The target is 2-C-methyl-D-erythritol 2,4-cyclodiphosphate synthase from Chloroflexota.

Target sequence: MSRFGIGYDAHRFDSSRPLILGGVQITSASGLGGHSDGDVLCHSLIDAILGASALGDIGKHFPEETVEYGSSSINLLKITAKKLHEDNWFIENVDATIVTQTPRLSDYLLPIRKEISKALAIDLNCVSVKATTEDGLGYTGNKEGILVLSVASVEKKS

Starting minibinder sequence: GNGYQFDPDLTIDELWDALFEEIKLYSKMYREAKKRGAPQEEIEAISEGWNELLERFDEALAKKQ

In silico complex, binder last:
Amino acid sequence: MSRFGIGYDAHRFDSSRPLILGGVQITSASGLGGHSDGDVLCHSLIDAILGASALGDIGKHFPEETVEYGSSSINLLKITAKKLHEDNWFIENVDATIVTQTPRLSDYLLPIRKEISKALAIDLNCVSVKATTEDGLGYTGNKEGILVLSVASVEKKS
Amino acid sequence: GNGYQFDPDLTIDELWDALFEEIKLYSKMYREAKKRGAPQEEIEAISEGWNELLERFDEALAKKQ
């Protein structure tokens, strides 16, 4: 029987860093703040698959004091997927919506899906990533940061 | 058999890549077996292979440290 989890994460822009989303660098764009590399998509996905399996959240598994500054969030996603696999979870599919006014992401969505499908060990057609704006509303519309909402579906094996 | 063994010459990054390629294979096997209504013994054998793979990875990773 499938179980579902959601992830939600938002990070403020930080122009001193490259923008990394789903392990893919978005060229000529301001990055995001935070202790890791600021990859808000990976963070949202980590919470979604942990939530679906009731294994906690990103903070439980990767406390800031144990994570090196600038560390790769796609690697944290791989580690999280392994934790699910060790607890006998089959990851079925994920769906993510990136909310940002800038930059335009359309040319990056397929590369992002490819990196996520590798990190979760699932087929590309099980990974959906979309981008939208808030039409100038709120903090994403005012170009203060990026928000990601994610959903994951998992099934316990055995 | 001897069970699954990771190539000892792999780098840590290559070891993670190898694990996830095998996990993807086992996930496909599991999904296909469930879809066709395979016997429970076959489902259990796939799950045992999955658990052995993870154990061999942990052993291989420990040897790199």

All structures and binding effects here are computed predictions, with no experimental measurement behind them.

## Round 1

Problem: What do F20E in the binder's helix 1 and W50H and L54T in helix 2 do?

Solution: They are predicted to diminish binding, so the starting design remains the reference. F20 lies against target K78, A81, A119 and A121, while W50 and L54 share target H85. The variant cannot be placed reliably, but a charge among those alanines is plausibly costly.

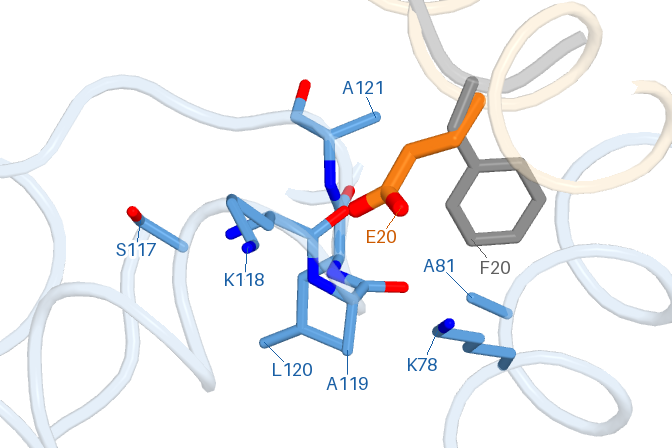
F20E overlaid on the reference pose, old side chain gray and new orange, with target residues including K78, A81 and A121 in blue. Throughout, dashed lines are the polar contacts of just the one model drawn; some don't hold up in repeat predictions, and the text doesn't count them.

## Round 2

Problem: How do L19R and K24T in helix 1 fare with Q40M in helix 2?

Solution: Predicted binding is much weaker, and the pose is uncertain. In the reference, L19 touches target K82, K24 forms a salt bridge with target D123, and Q40 has no steady partner. Arginine may repel K82, though no single change is isolated.

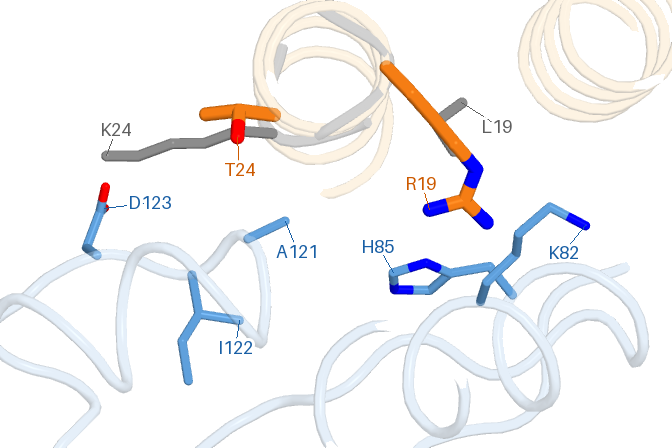
L19R and K24T superimposed on the reference pose near target K82, A121 and D123.

## Round 3

Problem: Does reversing a helix 2 charge with E48K matter?

Solution: The predicted effect is negative. E48 makes no lasting contact with the target and the variant has no dependable pose, so the contacts leave this unexplained.

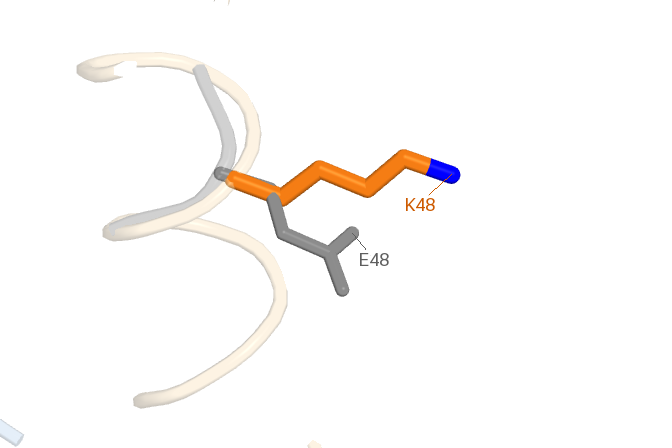
E48K overlaid on the reference pose, with no target residue close enough to draw.

## Round 4

Problem: What follows from S27L alone, in helix 1?

Solution: It is predicted to diminish binding sharply. The small S27 sits against target F90. Leucine can suit an aromatic neighbor, but here it probably lacks room, although no trustworthy pose confirms a clash.

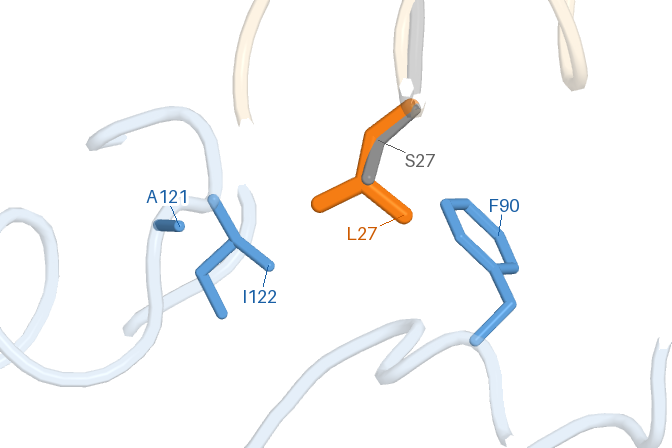
S27L laid onto the reference pose beside target F90, A121 and I122.

## Round 5

Problem: What happens when helix 1 takes F20M, K24A and K28R?

Solution: Predicted binding is stronger, and this becomes the reference. Of phenylalanine's partners, M20 keeps only target K78. A24 still touches target A121 but loses the salt bridge to target D123, which R28 only grazes. Elsewhere, binder K34 gains a salt bridge with target E155. The helix may settle differently with less bulk, but the credit cannot be divided.

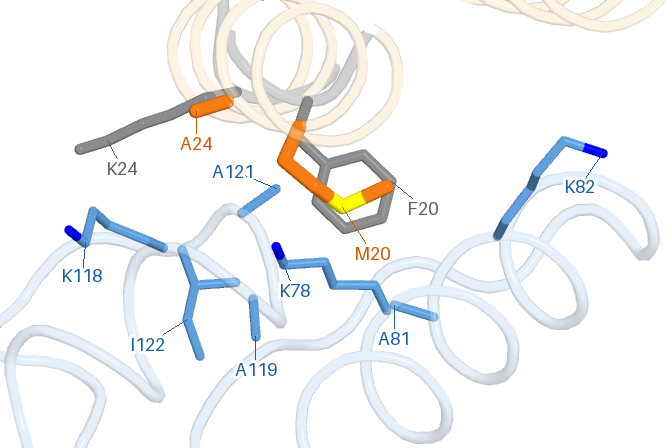
F20M and K24A with target K78, A81, A119 and A121.

## Round 6

Problem: What does an aromatic ring do in helix 2, through L54F?

Solution: It is predicted to boost binding and is carried forward. Like leucine, F54 meets target K82, H85 and E86. The ring may cover that stretch of target helix more fully, outweighing the loss of the salt bridge from binder K34 to target E155.

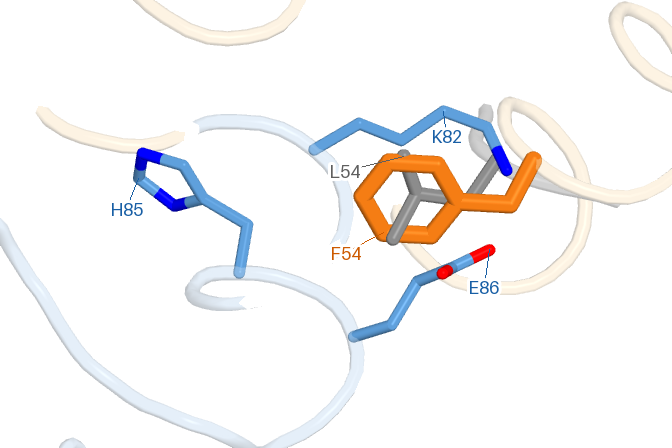
L54F beside target K82, H85 and E86.

## Round 7

Problem: Where do M20Q, R31V and F57L take the design?

Solution: The predicted effect is strongly negative. In the reference, M20 rests on target K78, R31 on target F90, and helix 2's F57 on target K82. With no reliable new pose, poorer nonpolar packing at any of these sites is only a possibility.

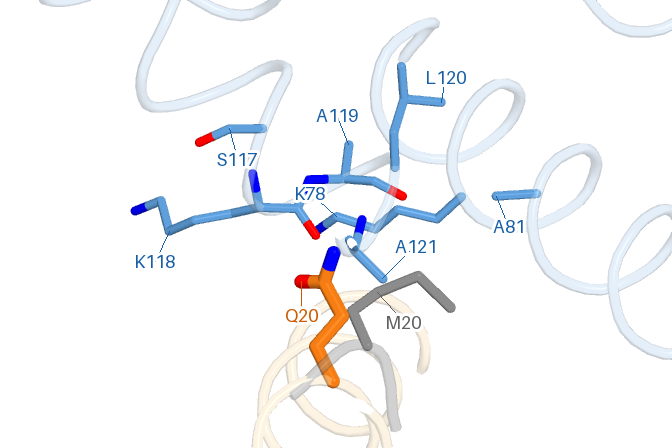
M20Q superimposed on the reference pose near target K78, A81 and A121.

## Round 8

Problem: How does the binder respond to the new charges of M20D, W50E and F54K?

Solution: Predicted binding is far weaker, with no clear placement. M20 contacts target K78, while W50 and F54 both lie on target H85. Losing so much hydrophobic surface at once may be the cause, and K54 could also repel target K82.

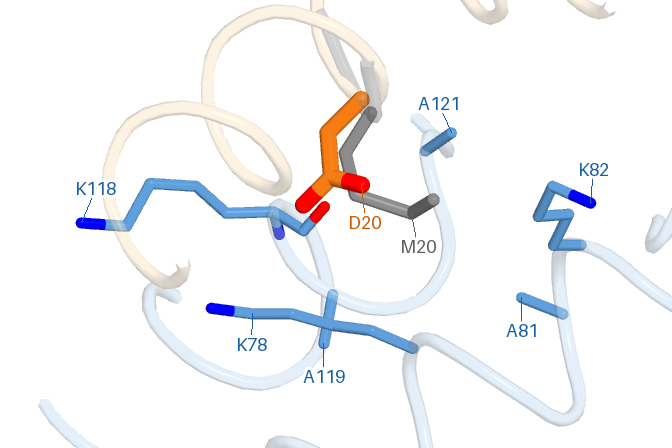
M20D overlaid on the reference pose near target K78, A81 and K82.

## Round 9

Problem: What comes of I23M, in the middle of helix 1?

Solution: The predicted effect is positive, and M23 joins the reference. It keeps isoleucine's target partners, H85 and A121. Hydrogen bonds appear further along: binder S27 and R31 reach the backbone of target A121 and E92 respectively, and binder Y30 reaches target E155. A flexible, unbranched side chain may let the whole helix seat better.

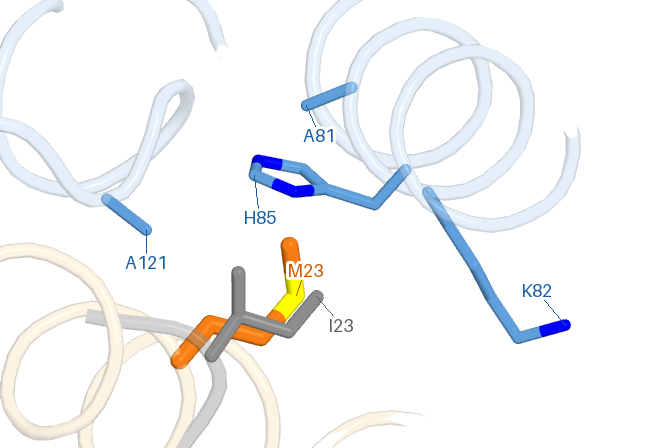
I23M among target A81, K82, H85 and A121.

## Round 10

Problem: What should we expect from D13S and A24V in helix 1, with F57S in helix 2?

Solution: Together they are predicted to diminish binding greatly. D13 only brushes target N75, whereas A24 sits against target A121 and F57 against target K82. The new pose is uncertain, but valine may crowd its site, and serine would cover little of the lysine's hydrocarbon stem.

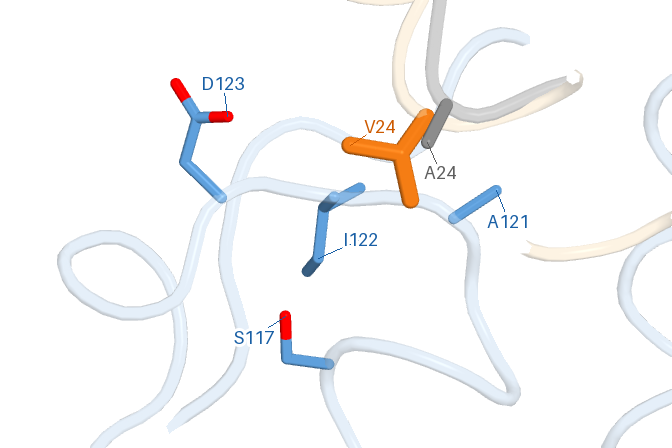
A24V near target S117, A121, I122 and D123.

## Round 11

Problem: Does exchanging isomers in helix 2, with I43L, make a difference?

Solution: Predicted binding is weaker. Neither residue holds a steady target contact, yet binder Y30 loses its hydrogen bond to target E155, and binder R31 its bond to the backbone of target E92. The effect may travel through the packing of the binder's own helices.

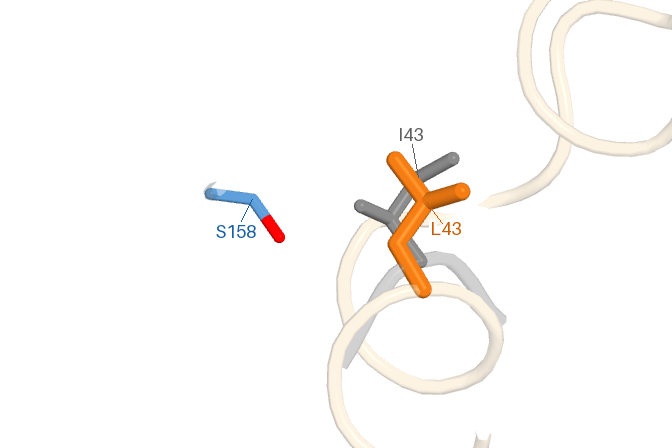
I43L with target S158.

## Round 12

Problem: What is the result of combining R31P, K34I and F54W?

Solution: The predicted effect is large and negative, leaving no credible pose. In the current reference, R31 hydrogen-bonds to the backbone of target I91 and E92, K34 pairs with target E155, and F54 covers target K82, H85 and E86. Proline and isoleucine cannot make those polar links, and proline may distort helix 1. Tryptophan's share is unknown.

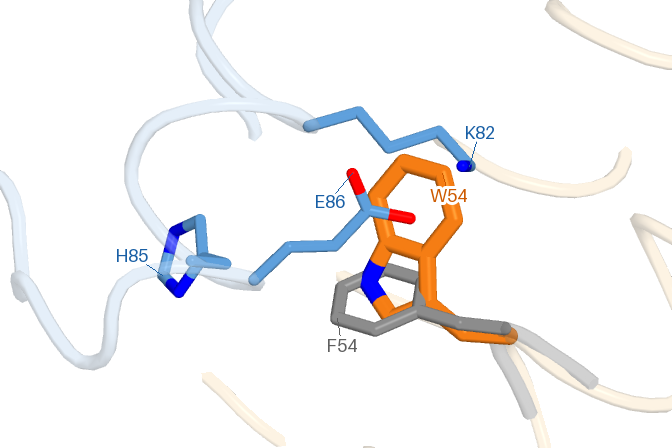
F54W laid onto the reference pose by target K82, H85 and E86.

## Round 13

Problem: How does T11S in a binder loop fare alongside W50D and F54L in helix 2?

Solution: The set is predicted to boost binding and becomes the reference. D50 keeps tryptophan's contacts with target H85 and F90, adds a hydrogen bond to H85, and turns packing against target K157 into a salt bridge. Binder Y30 trades target E155 for the backbone of target K156 and S158. L54 lets go of target K82, and position 11 still has no steady partner.

Aspartate's polar pairing is a plausible explanation, though it is not isolated. The similar W50E in round 8 had a longer side chain and different companions.

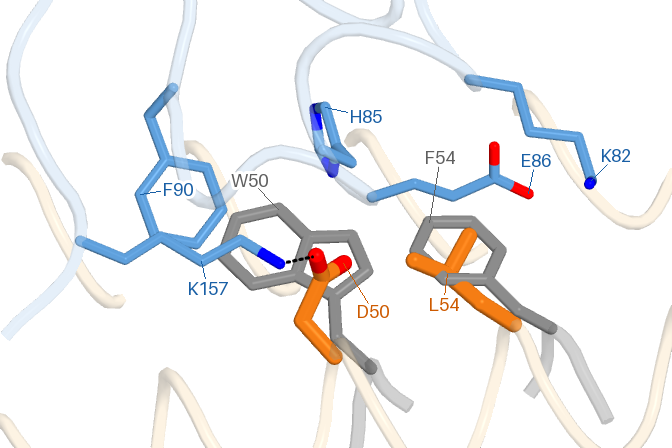
W50D and F54L with target K82, H85, E86, F90 and K157.

## Round 14

Problem: What does Y26H, a smaller ring in helix 1, do?

Solution: Predicted binding is essentially unchanged, and the reference keeps Y26. Either ring merely skims target F90, which suggests that little depends on this contact.

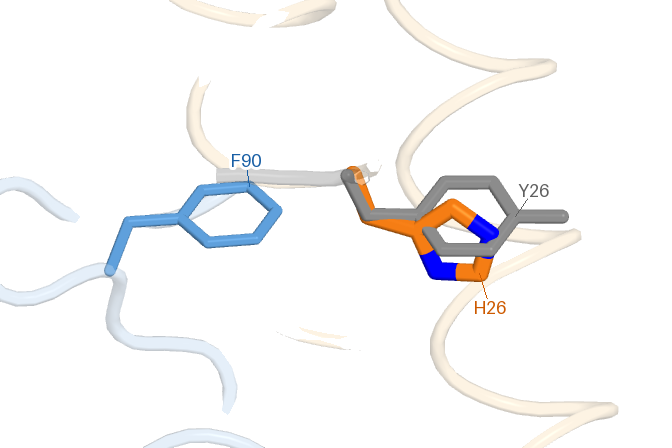
Y26H beside target F90.

## Round 15

Problem: What if helix 1 carries M23F?

Solution: This is predicted to diminish binding. M23 now touches target A81, H85 and A121, whereas F23 keeps H85 but leaves both alanines for target K82. The rigid ring probably cannot follow methionine toward those small residues, and a renewed contact between binder L54 and K82 does not appear to compensate.

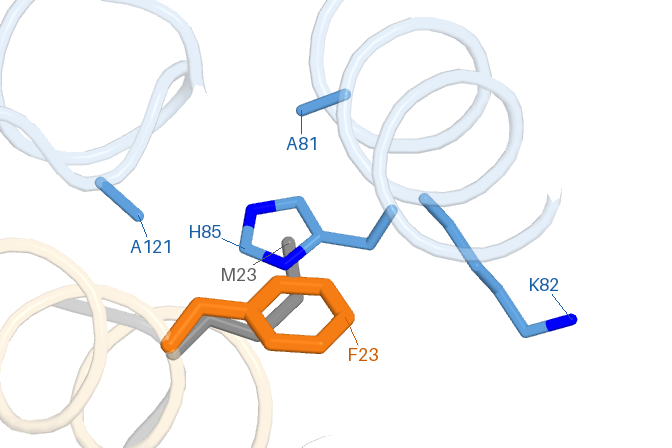
M23F among target A81, K82, H85 and A121.

## Round 16

Problem: How do A24K in helix 1 and E44K and D58E in helix 2 play out?

Solution: Predicted binding is much weaker, and the placement is unresolved. A24 contacts target A121, E44 grazes target S158, and D58 pairs with target K82 close to the like charge of target E86. A longer acid might worsen that repulsion. The starting design accommodates K24, so its bulk alone is a doubtful explanation.

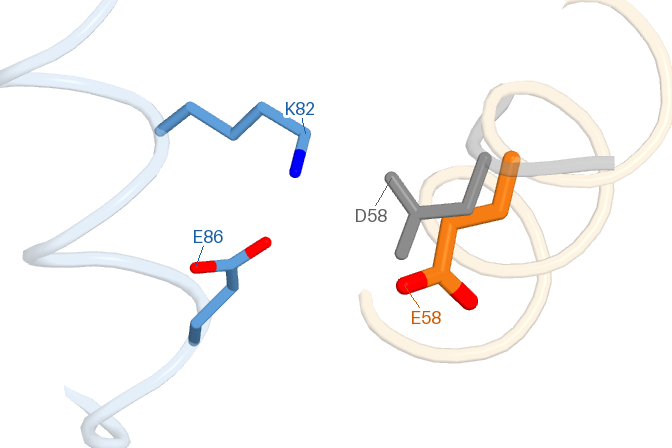
D58E superimposed on the reference pose near target K82 and E86.

## Round 17

Problem: What happens with A24G and K34Y in helix 1, plus N51L in helix 2?

Solution: The predicted effect is strongly negative, with no dependable pose. The changes remove the methyl group against target A121, the charge paired with target E155, and the amide hydrogen-bonded to target K157. Any of these losses could matter, and glycine may also loosen the helix.

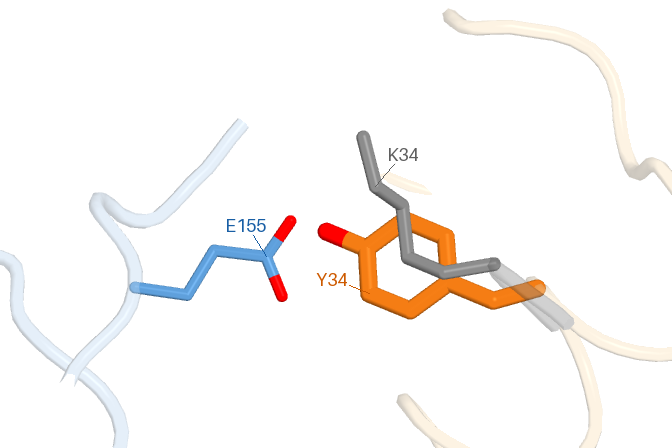
K34Y overlaid on the reference pose beside target E155.

## The resulting design

The best design is the reference from round 13, with far stronger predicted binding than the start. It carries T11S, F20M, I23M, K24A, K28R and W50D, with position 54 back at leucine.

Final sequence: GNGYQFDPDLSIDELWDALMEEMALYSRMYREAKKRGAPQEEIEAISEGDNELLERFDEALAKKQ

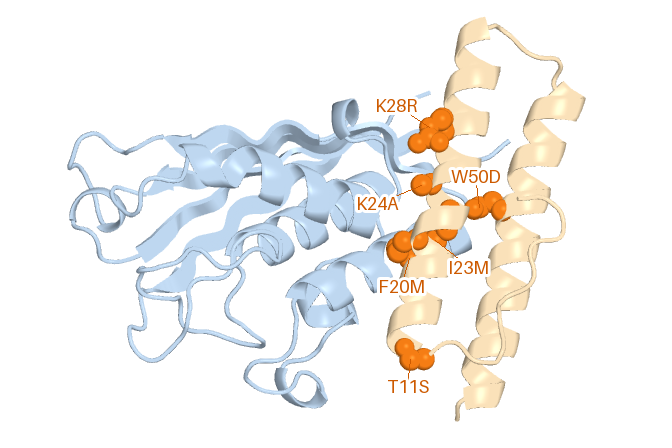
The whole final complex, with the target pale blue, the binder pale orange and side chains that differ from the start as orange spheres.

## What this target wants

Along the target helix from K78 to E86, the predictions favor hydrophobic binder residues: W16, L19, M20, M23, F57, and leucine or phenylalanine at 54. Flanking acids, D17 and D58, pair with target K78 and K82. Single changes support methionine over isoleucine or phenylalanine at 23, and phenylalanine over leucine at 54 when W50 is present.

Facing target A121 and F90, the favored residues are small, A24 and S27. Beyond them the modelled interface turns polar. Binder R28 and K34 pair with target D123 and E155, binder Y30 and R31 hydrogen-bond to target backbone, and binder D50 and N51 hold target K157.

The predictions argue against leucine at binder position 27, and against I43L and E48K even though those positions lack steady target contacts. Less certainly, because the changes come in groups, they disfavor polar residues at 20, smaller side chains at 57, replacing A24, and removing the polar links at 31, 34 and 51.